The target is a CBS domain-containing protein, or possibly one domain of it, with the sequence: MKSRTSRRVKDVMSSTYAIVDGLMTVEEAIGIARAKEVKALIVNRRHSDDEFGVVLMNDIAKKVLAQNRSPARTNVYEIMSKPALCVSPEMNVKYCARLFERFGISRAPVVFEGEVMGMVSYNNIVIKGMVLDSTQ

The starting design is a 70-residue minibinder with the sequence: MSAHEDLERDLLNLLRVNNVPEEDFEDVFEKYADTTDAEGLDRWFEEFVDKLPEHHRRRREETRRNGWGQ

Computed backbone of the complex, before any changes:
């Protein structure tokens, strides 16, 4: 079977993702991350001209637990990374991986026409993209 | 679609999804307008990405001043 078309972000991304509000507590956000089994949360923009944010589970550990802060009294916006660097579903996975390396990130929201379509990670690219790239 | 057209699309889409004005990158796109070889396309991507963090940083500062600052 030819797999020449399996080199885009949309071909490897996870369509399981979670969007949270910046005013949500970290405690609530952890609950959503657990329920959806995601490693990162997308923080919704406040309006169409605003930017998305991202919260990694590692950021919660570093910025809340390690700092002895209460998850129930800390809001998502206090610890998020914003603006998030987003990518297009049409992006070539090779360029996506190079972008990640240059920005020091391991995952990004996948956005099309202002709407979140998924999340893509190095793990997605390696496990799904490189196997397909072998032209099975 | 040619390798040039593929890269052009990817870079333009990257600007769009990150709310970066295309006008700010016209110089990079013009420099590589006739580029078709792999080495040239790689240089195009590298110059684009080298310029992108400055615009991303600027947006981050504006967000901090106008909203949910960090």
């Amino acid at each position: 079977m030819k797999s020449r078309t399996s080199r885009r972000v949309k071909d490897v991304m996870s369509s399981t993702y979670a969007i949270v509000d910046g005013l949500m507590t970290v405690e609530e956000a952890i609950g959503i991350a657990r329920a959806k089994e995601v490693k990162a949360l997308i923080v919704n923009r406040r309006h169409s001209d605003d930017e998305f944010g991202v919260v990694l589970m590692n950021d919660i550990a570093k910025k809340v637990l390690a700092q002895n802060r209460s998850p129930a009294r800390t809001n998502v916006y206090e610890i998020m990374s914003k603006p998030a660097l987003c990518v297009s579903p049409e992006m070539n996975v090779k360029y996506c991986a190079r972008l990640f390396e240059r920005f020091g990130i391991s995952r990004a929201p996948v956005v099309f026409e202002g709407e979140v379509m998924g999340m893509v990670s190095y793990n997605n690219i390696v496990i799904k993209g490189m196997v397909l790239d072998s032209t099975q | 679609m040619s390798a040039h057209e593929d890269l052009e699309r990817d870079l333009l889409n990257l600007l769009r999804v990150n709310n970066v004005p295309e006008e700010d990158f016209e110089d990079v796109f013009e420099k590589y307008a006739d580029t078709t070889d792999a080495e040239g396309l790689d240089r195009w991507f590298e110059e684009f990405v080298d310029k992108l963090p400055e615009h991303h940083r600027r947006r981050r500062e504006e967000t901090r001043r106008n909203g949910w600052g960090q």

The site combines a hydrophobic surface, formed by target residues V87, M91, Y95, L99 and F103, with the basic side chains of R98 and R102. The binder's first helix runs along the target from C86 to Y95, and its third helix crosses the arginines toward K82 and P83. All structures and outcomes are computed rather than measured, each effect coming from a comparison of predicted interfaces. Substitutions are always in the binder, and each mutant is made from and judged against the incumbent, the best design so far.

The predicted grip of the R60N mutant on the target neither tightens nor loosens. Arginine rests against target P83, whereas the shorter asparagine only grazes K82 and P83, which suggests that the original contact contributes little. The starting design remains the incumbent.

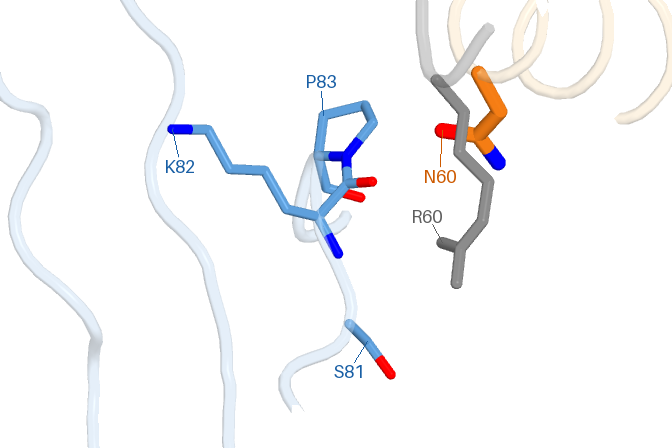
R60N beside target S81, K82 and P83, with the old side chain in gray, the new one in orange and target residues in blue. Only one of the repeated predictions is pictured each time, with dashes for its possible hydrogen bonds; some don't hold up in repeat predictions, and the text doesn't count them.

Introducing N19G, E26R and A38S together leaves the computed affinity essentially unchanged, and none is kept. Glycine gives up the hydrogen bond and packing that N19 makes with target E51, while binder positions 26 and 38 make no lasting contact before or after. The E51 contact appears dispensable, although compensation among the substitutions cannot be excluded.

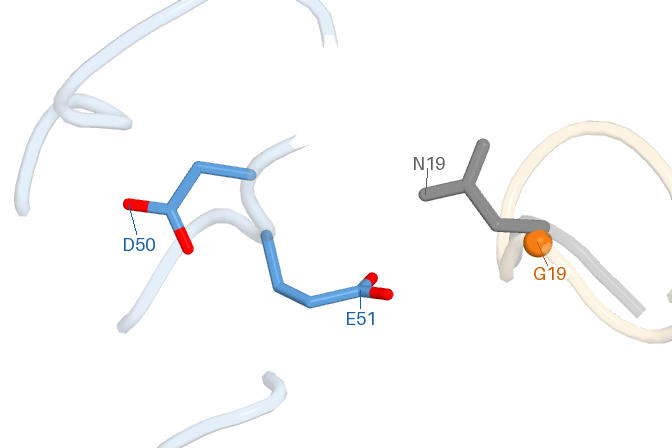
N19G beside target D50 and E51.

Put simply, L7N is predicted to make the binder stick less tightly, and it is rejected. Asparagine still lies against target Y95 and even adds a hydrogen bond to it, while binder F45 trades target L99 for M91. A polar amide probably replaces leucine's hydrophobic cover of the ring poorly, despite the new bond.

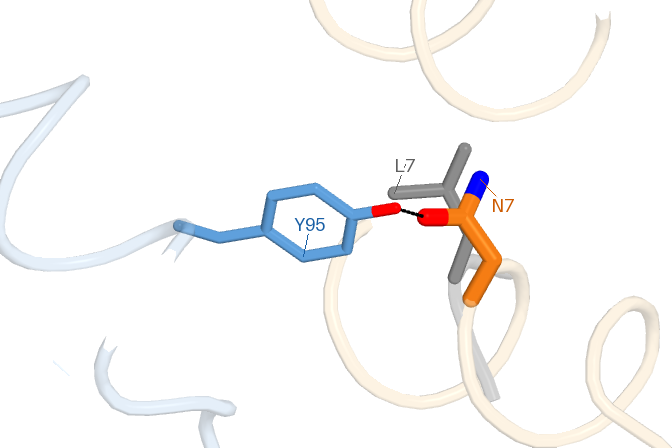
L7N beside target Y95.

Introduced into the binder, L52I gives a modelled affinity that is conserved, so the incumbent stands. Both isomers meet target F103, which seems indifferent to where the side chain branches. Binder L14 loses touch with target M91 at no evident cost.

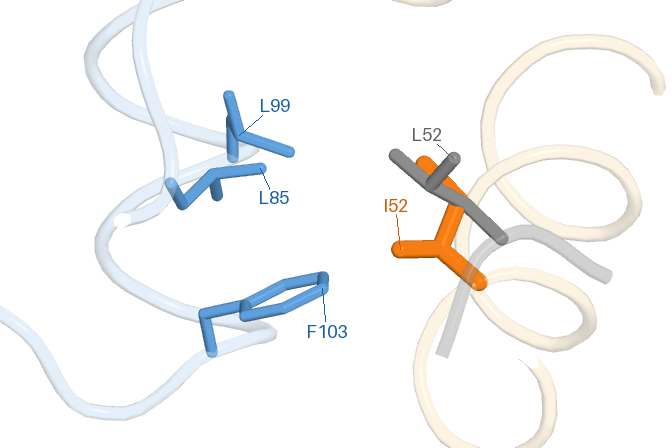
L52I with target L85, L99 and F103.

As far as predicted binding goes, N18I is severely detrimental and is discarded. Asparagine lies against target C86 and hydrogen-bonds to its backbone. Isoleucine merely brushes E51, L85 and C86, and binder N13 also parts from target S88. The likely cause is that a hydrocarbon side chain cannot satisfy the polar backbone.

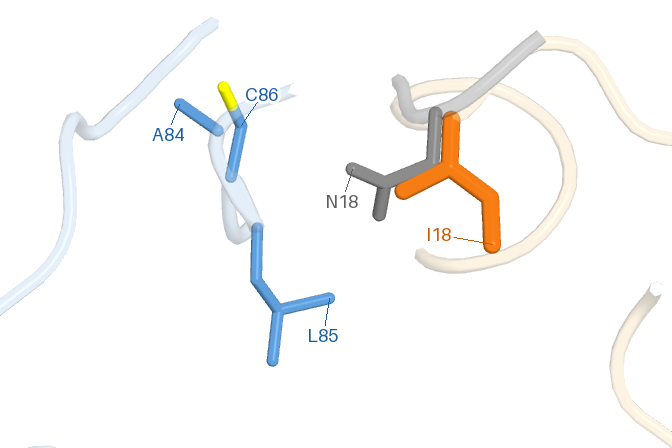
N18I with target A84, L85 and C86.

The modelled grip of the E46D mutant tightens, and it becomes the incumbent. Glutamate forms a salt bridge with target R102 alone, whereas aspartate pairs with both R98 and R102 and rests against the latter. Nearby, binder D42 gains a salt bridge to target K94 and packing against R98, and binder F45 reaches M91, although L14 leaves target L99. Since the charge is the same, the shorter side chain presumably fits the basic patch better.

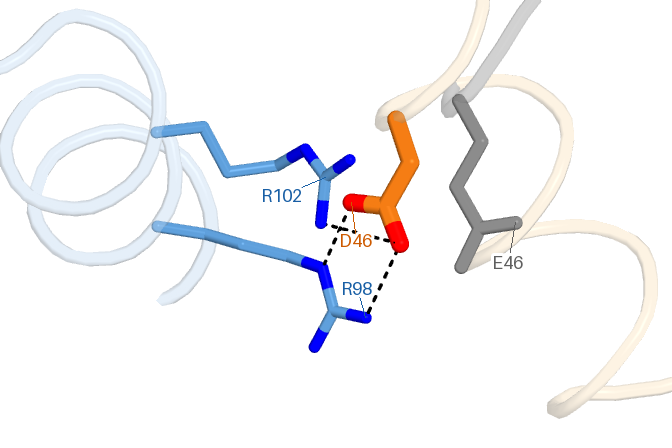
E46D with target R98 and R102.

Introducing W68K leaves the predicted affinity about where it was, and tryptophan stays. In the incumbent this loop residue leans on target R46, while lysine finds no stable partner, so the contact seems to add little.

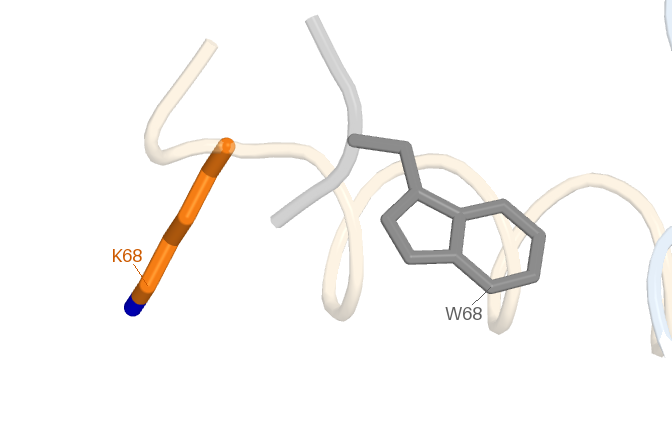
W68K, with the old binder laid onto the new pose and no target residue near enough to draw.

Together, D50T, T63I and Q70N make the binder stick less tightly in the prediction, and the set is dropped. Threonine forfeits the salt bridge from position 50 to target R102, and binder D46 loses its bridge to R98. Isoleucine adds target P83 to the existing K82 contact, and N70 skims target R46 and H47. Weaker charge pairing is a plausible cause, though this mutant isolates no single substitution.

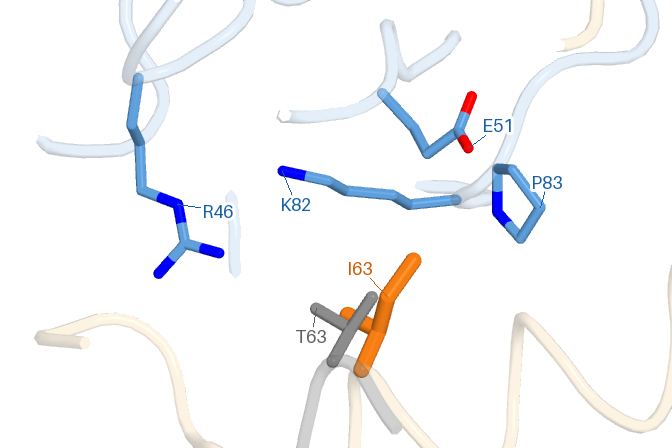
T63I with target R46, E51, K82 and P83.

Introduced alone, Q70N gives a computed affinity that is conserved, and it is not adopted. Neither amide holds a contact with the target, which points toward D50T or T63I as the source of the preceding loss.

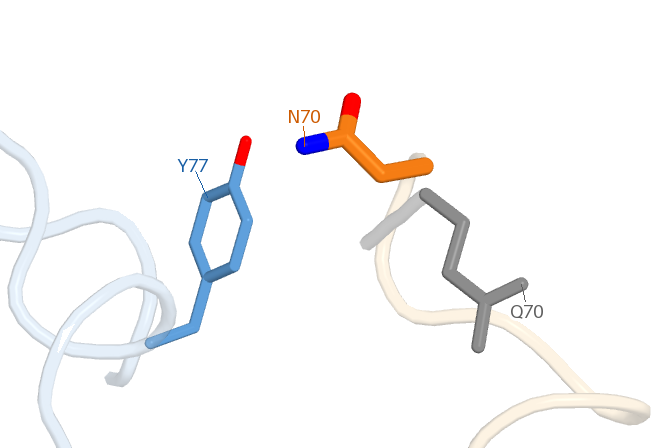
Q70N near target Y77.

For predicted binding, N19H is neutral and leaves the incumbent in place. Histidine reproduces asparagine's hydrogen bond and packing with target E51, as might be expected of another hydrogen-bond donor. A new contact between binder L52 and target L85 brings no clear benefit.

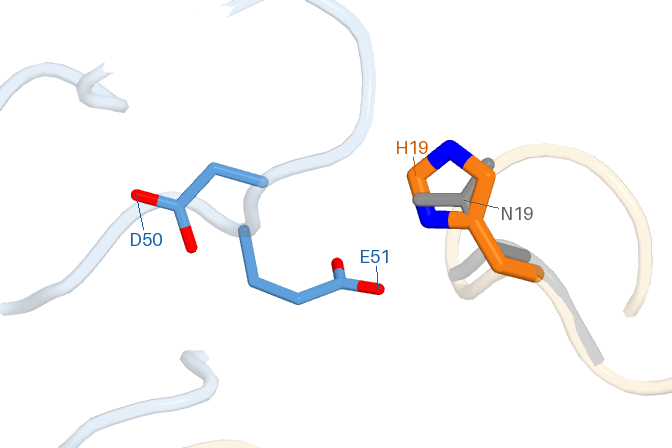
N19H beside target D50 and E51.

The computed grip of the F45K mutant loosens sharply, and phenylalanine is retained. Its ring sits among target M91, Y95, R98 and L99, whereas lysine keeps only the Y95 packing and brings a positive charge close to R98. Contacts along the binder's first helix also rearrange, with L7 leaving target Y95. Lost hydrophobic burial and charge repulsion probably act together.

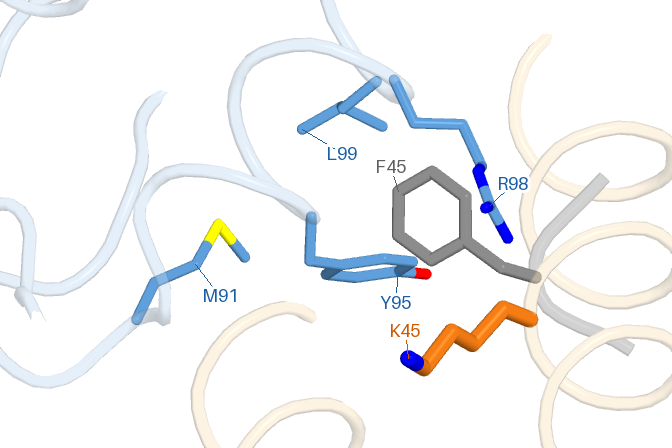
F45K among target M91, Y95, R98 and L99.

Introducing N13D, L52F and W68F leaves the expected affinity much the same, and none is carried forward. Aspartate adds a hydrogen bond to target S88, F52 reaches target L85 as well as F103, and F68 loses tryptophan's contact with target R46. The pose shifts, and binder R59 loses its salt bridge to target E51. Gains and losses may cancel.

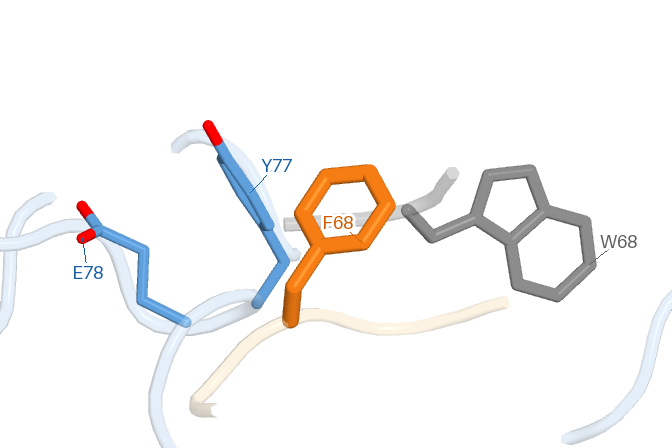
W68F near target Y77 and E78, with the old binder laid onto the new pose.

In combination, V17E, R60K and T63I are predicted to make the binder stick more tightly, and all three enter the incumbent. Valine lies against target C86, V87 and S88, whereas glutamate extends along V111 and F112 to hydrogen-bond with the backbone of E113 and G114. Binder K60 settles against target P83, I63 adds target E51 and P83 to its K82 contact, and R59 bonds to the backbone of target D49. Backbone amides suit a carboxylate, making E17 an attractive explanation, but the credit cannot be divided.

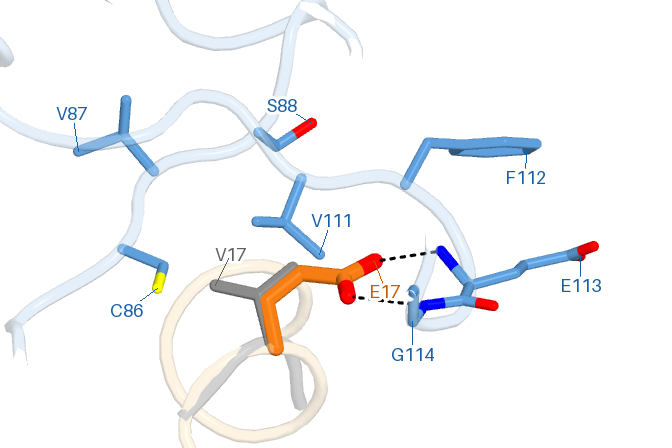
V17E with target C86 to S88 and V111 to G114.

Introduced together, R9N, E17D and D46T give a predicted affinity that is badly compromised, and they are rejected. N9 escapes the like charge of target R8 but loses a hydrogen bond to the E90 backbone. D17, a methylene shorter than glutamate, no longer bonds to target E113 and G114. T46 still touches target R102 but forms no salt bridge with it or R98. Any of these losses could contribute.

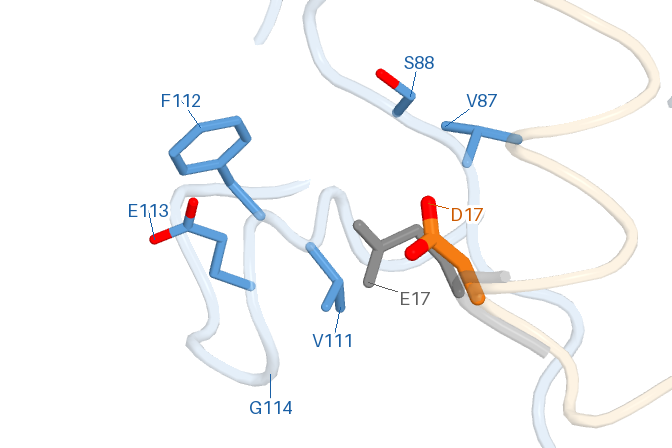
E17D with target V87, S88 and V111 to G114.

As far as modelled binding goes, Q70N is also neutral in this incumbent, and glutamine stays. Here glutamine rests on target Y77, while asparagine makes only glancing contact with Y77 and E78, consistent with a terminus that matters little.

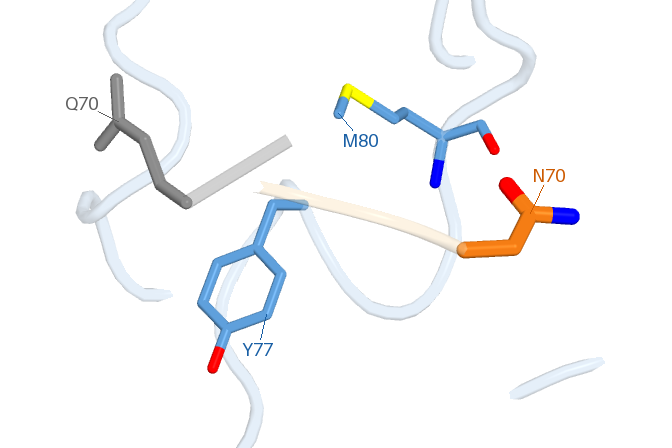
Q70N near target Y77 and M80, with the old binder laid onto the new pose.

The predicted grip of the P53M mutant tightens, and the substitution is kept. Proline touches only target F103, whereas methionine spans R102 and F103, and binder V49 now meets F103 too. Elsewhere, binder N19 exchanges its hydrogen bond with target E51 for one to the backbone of target D50. The longer, flexible side chain probably covers this edge of the hydrophobic surface more fully, and removing proline may also relax the helix.

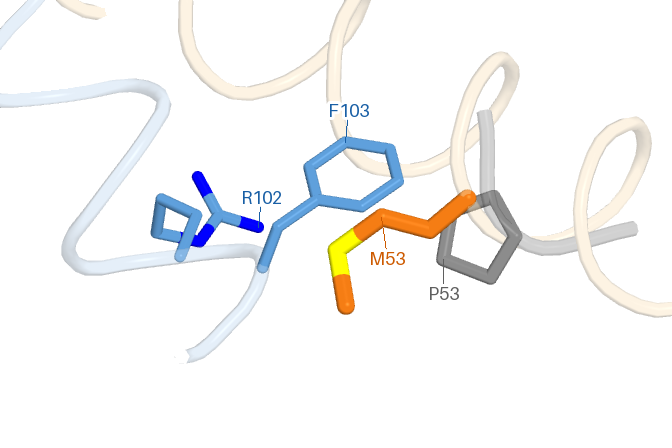
P53M with target R102 and F103.

The best design overall carries V17E, E46D, P53M, R60K and T63I. It is predicted to bind far better than the start, through a confidently modelled interface, and has the sequence: MSAHEDLERDLLNLLRENNVPEEDFEDVFEKYADTTDAEGLDRWFDEFVDKLMEHHRRRKEEIRRNGWGQ

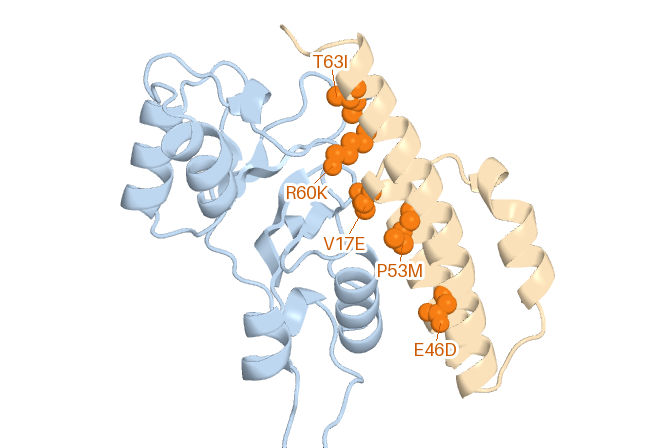
The whole final complex, with the target in pale blue, the binder in pale orange and side chains that differ from the start as orange spheres.

Against this target, the predictions favor a hydrophobic center flanked by well-placed polar groups. The center calls for phenylalanine at binder position 45, against target M91, Y95 and L99, and leucine at 7, against Y95. Target F103 is suited by methionine at binder position 53 and accepts several hydrophobic residues at 52. The basic patch of target K94, R98 and R102 favors acids, most clearly aspartate at binder position 46, with those at 42 and 50 supported less directly. The target's backbone is best met by asparagine at binder position 18, for C86, and probably by glutamate at 17, long enough to reach E113 and G114.

Binder positions 19, 60, 68 and 70 appear tolerant of the substitutions tried. The predictions disfavor a positive charge at 45, a small polar residue at 7 and a hydrophobic replacement at 18. On the less certain evidence of combined substitutions, they also disfavor shortening the acid at 17 or removing the charge at 46 or 50.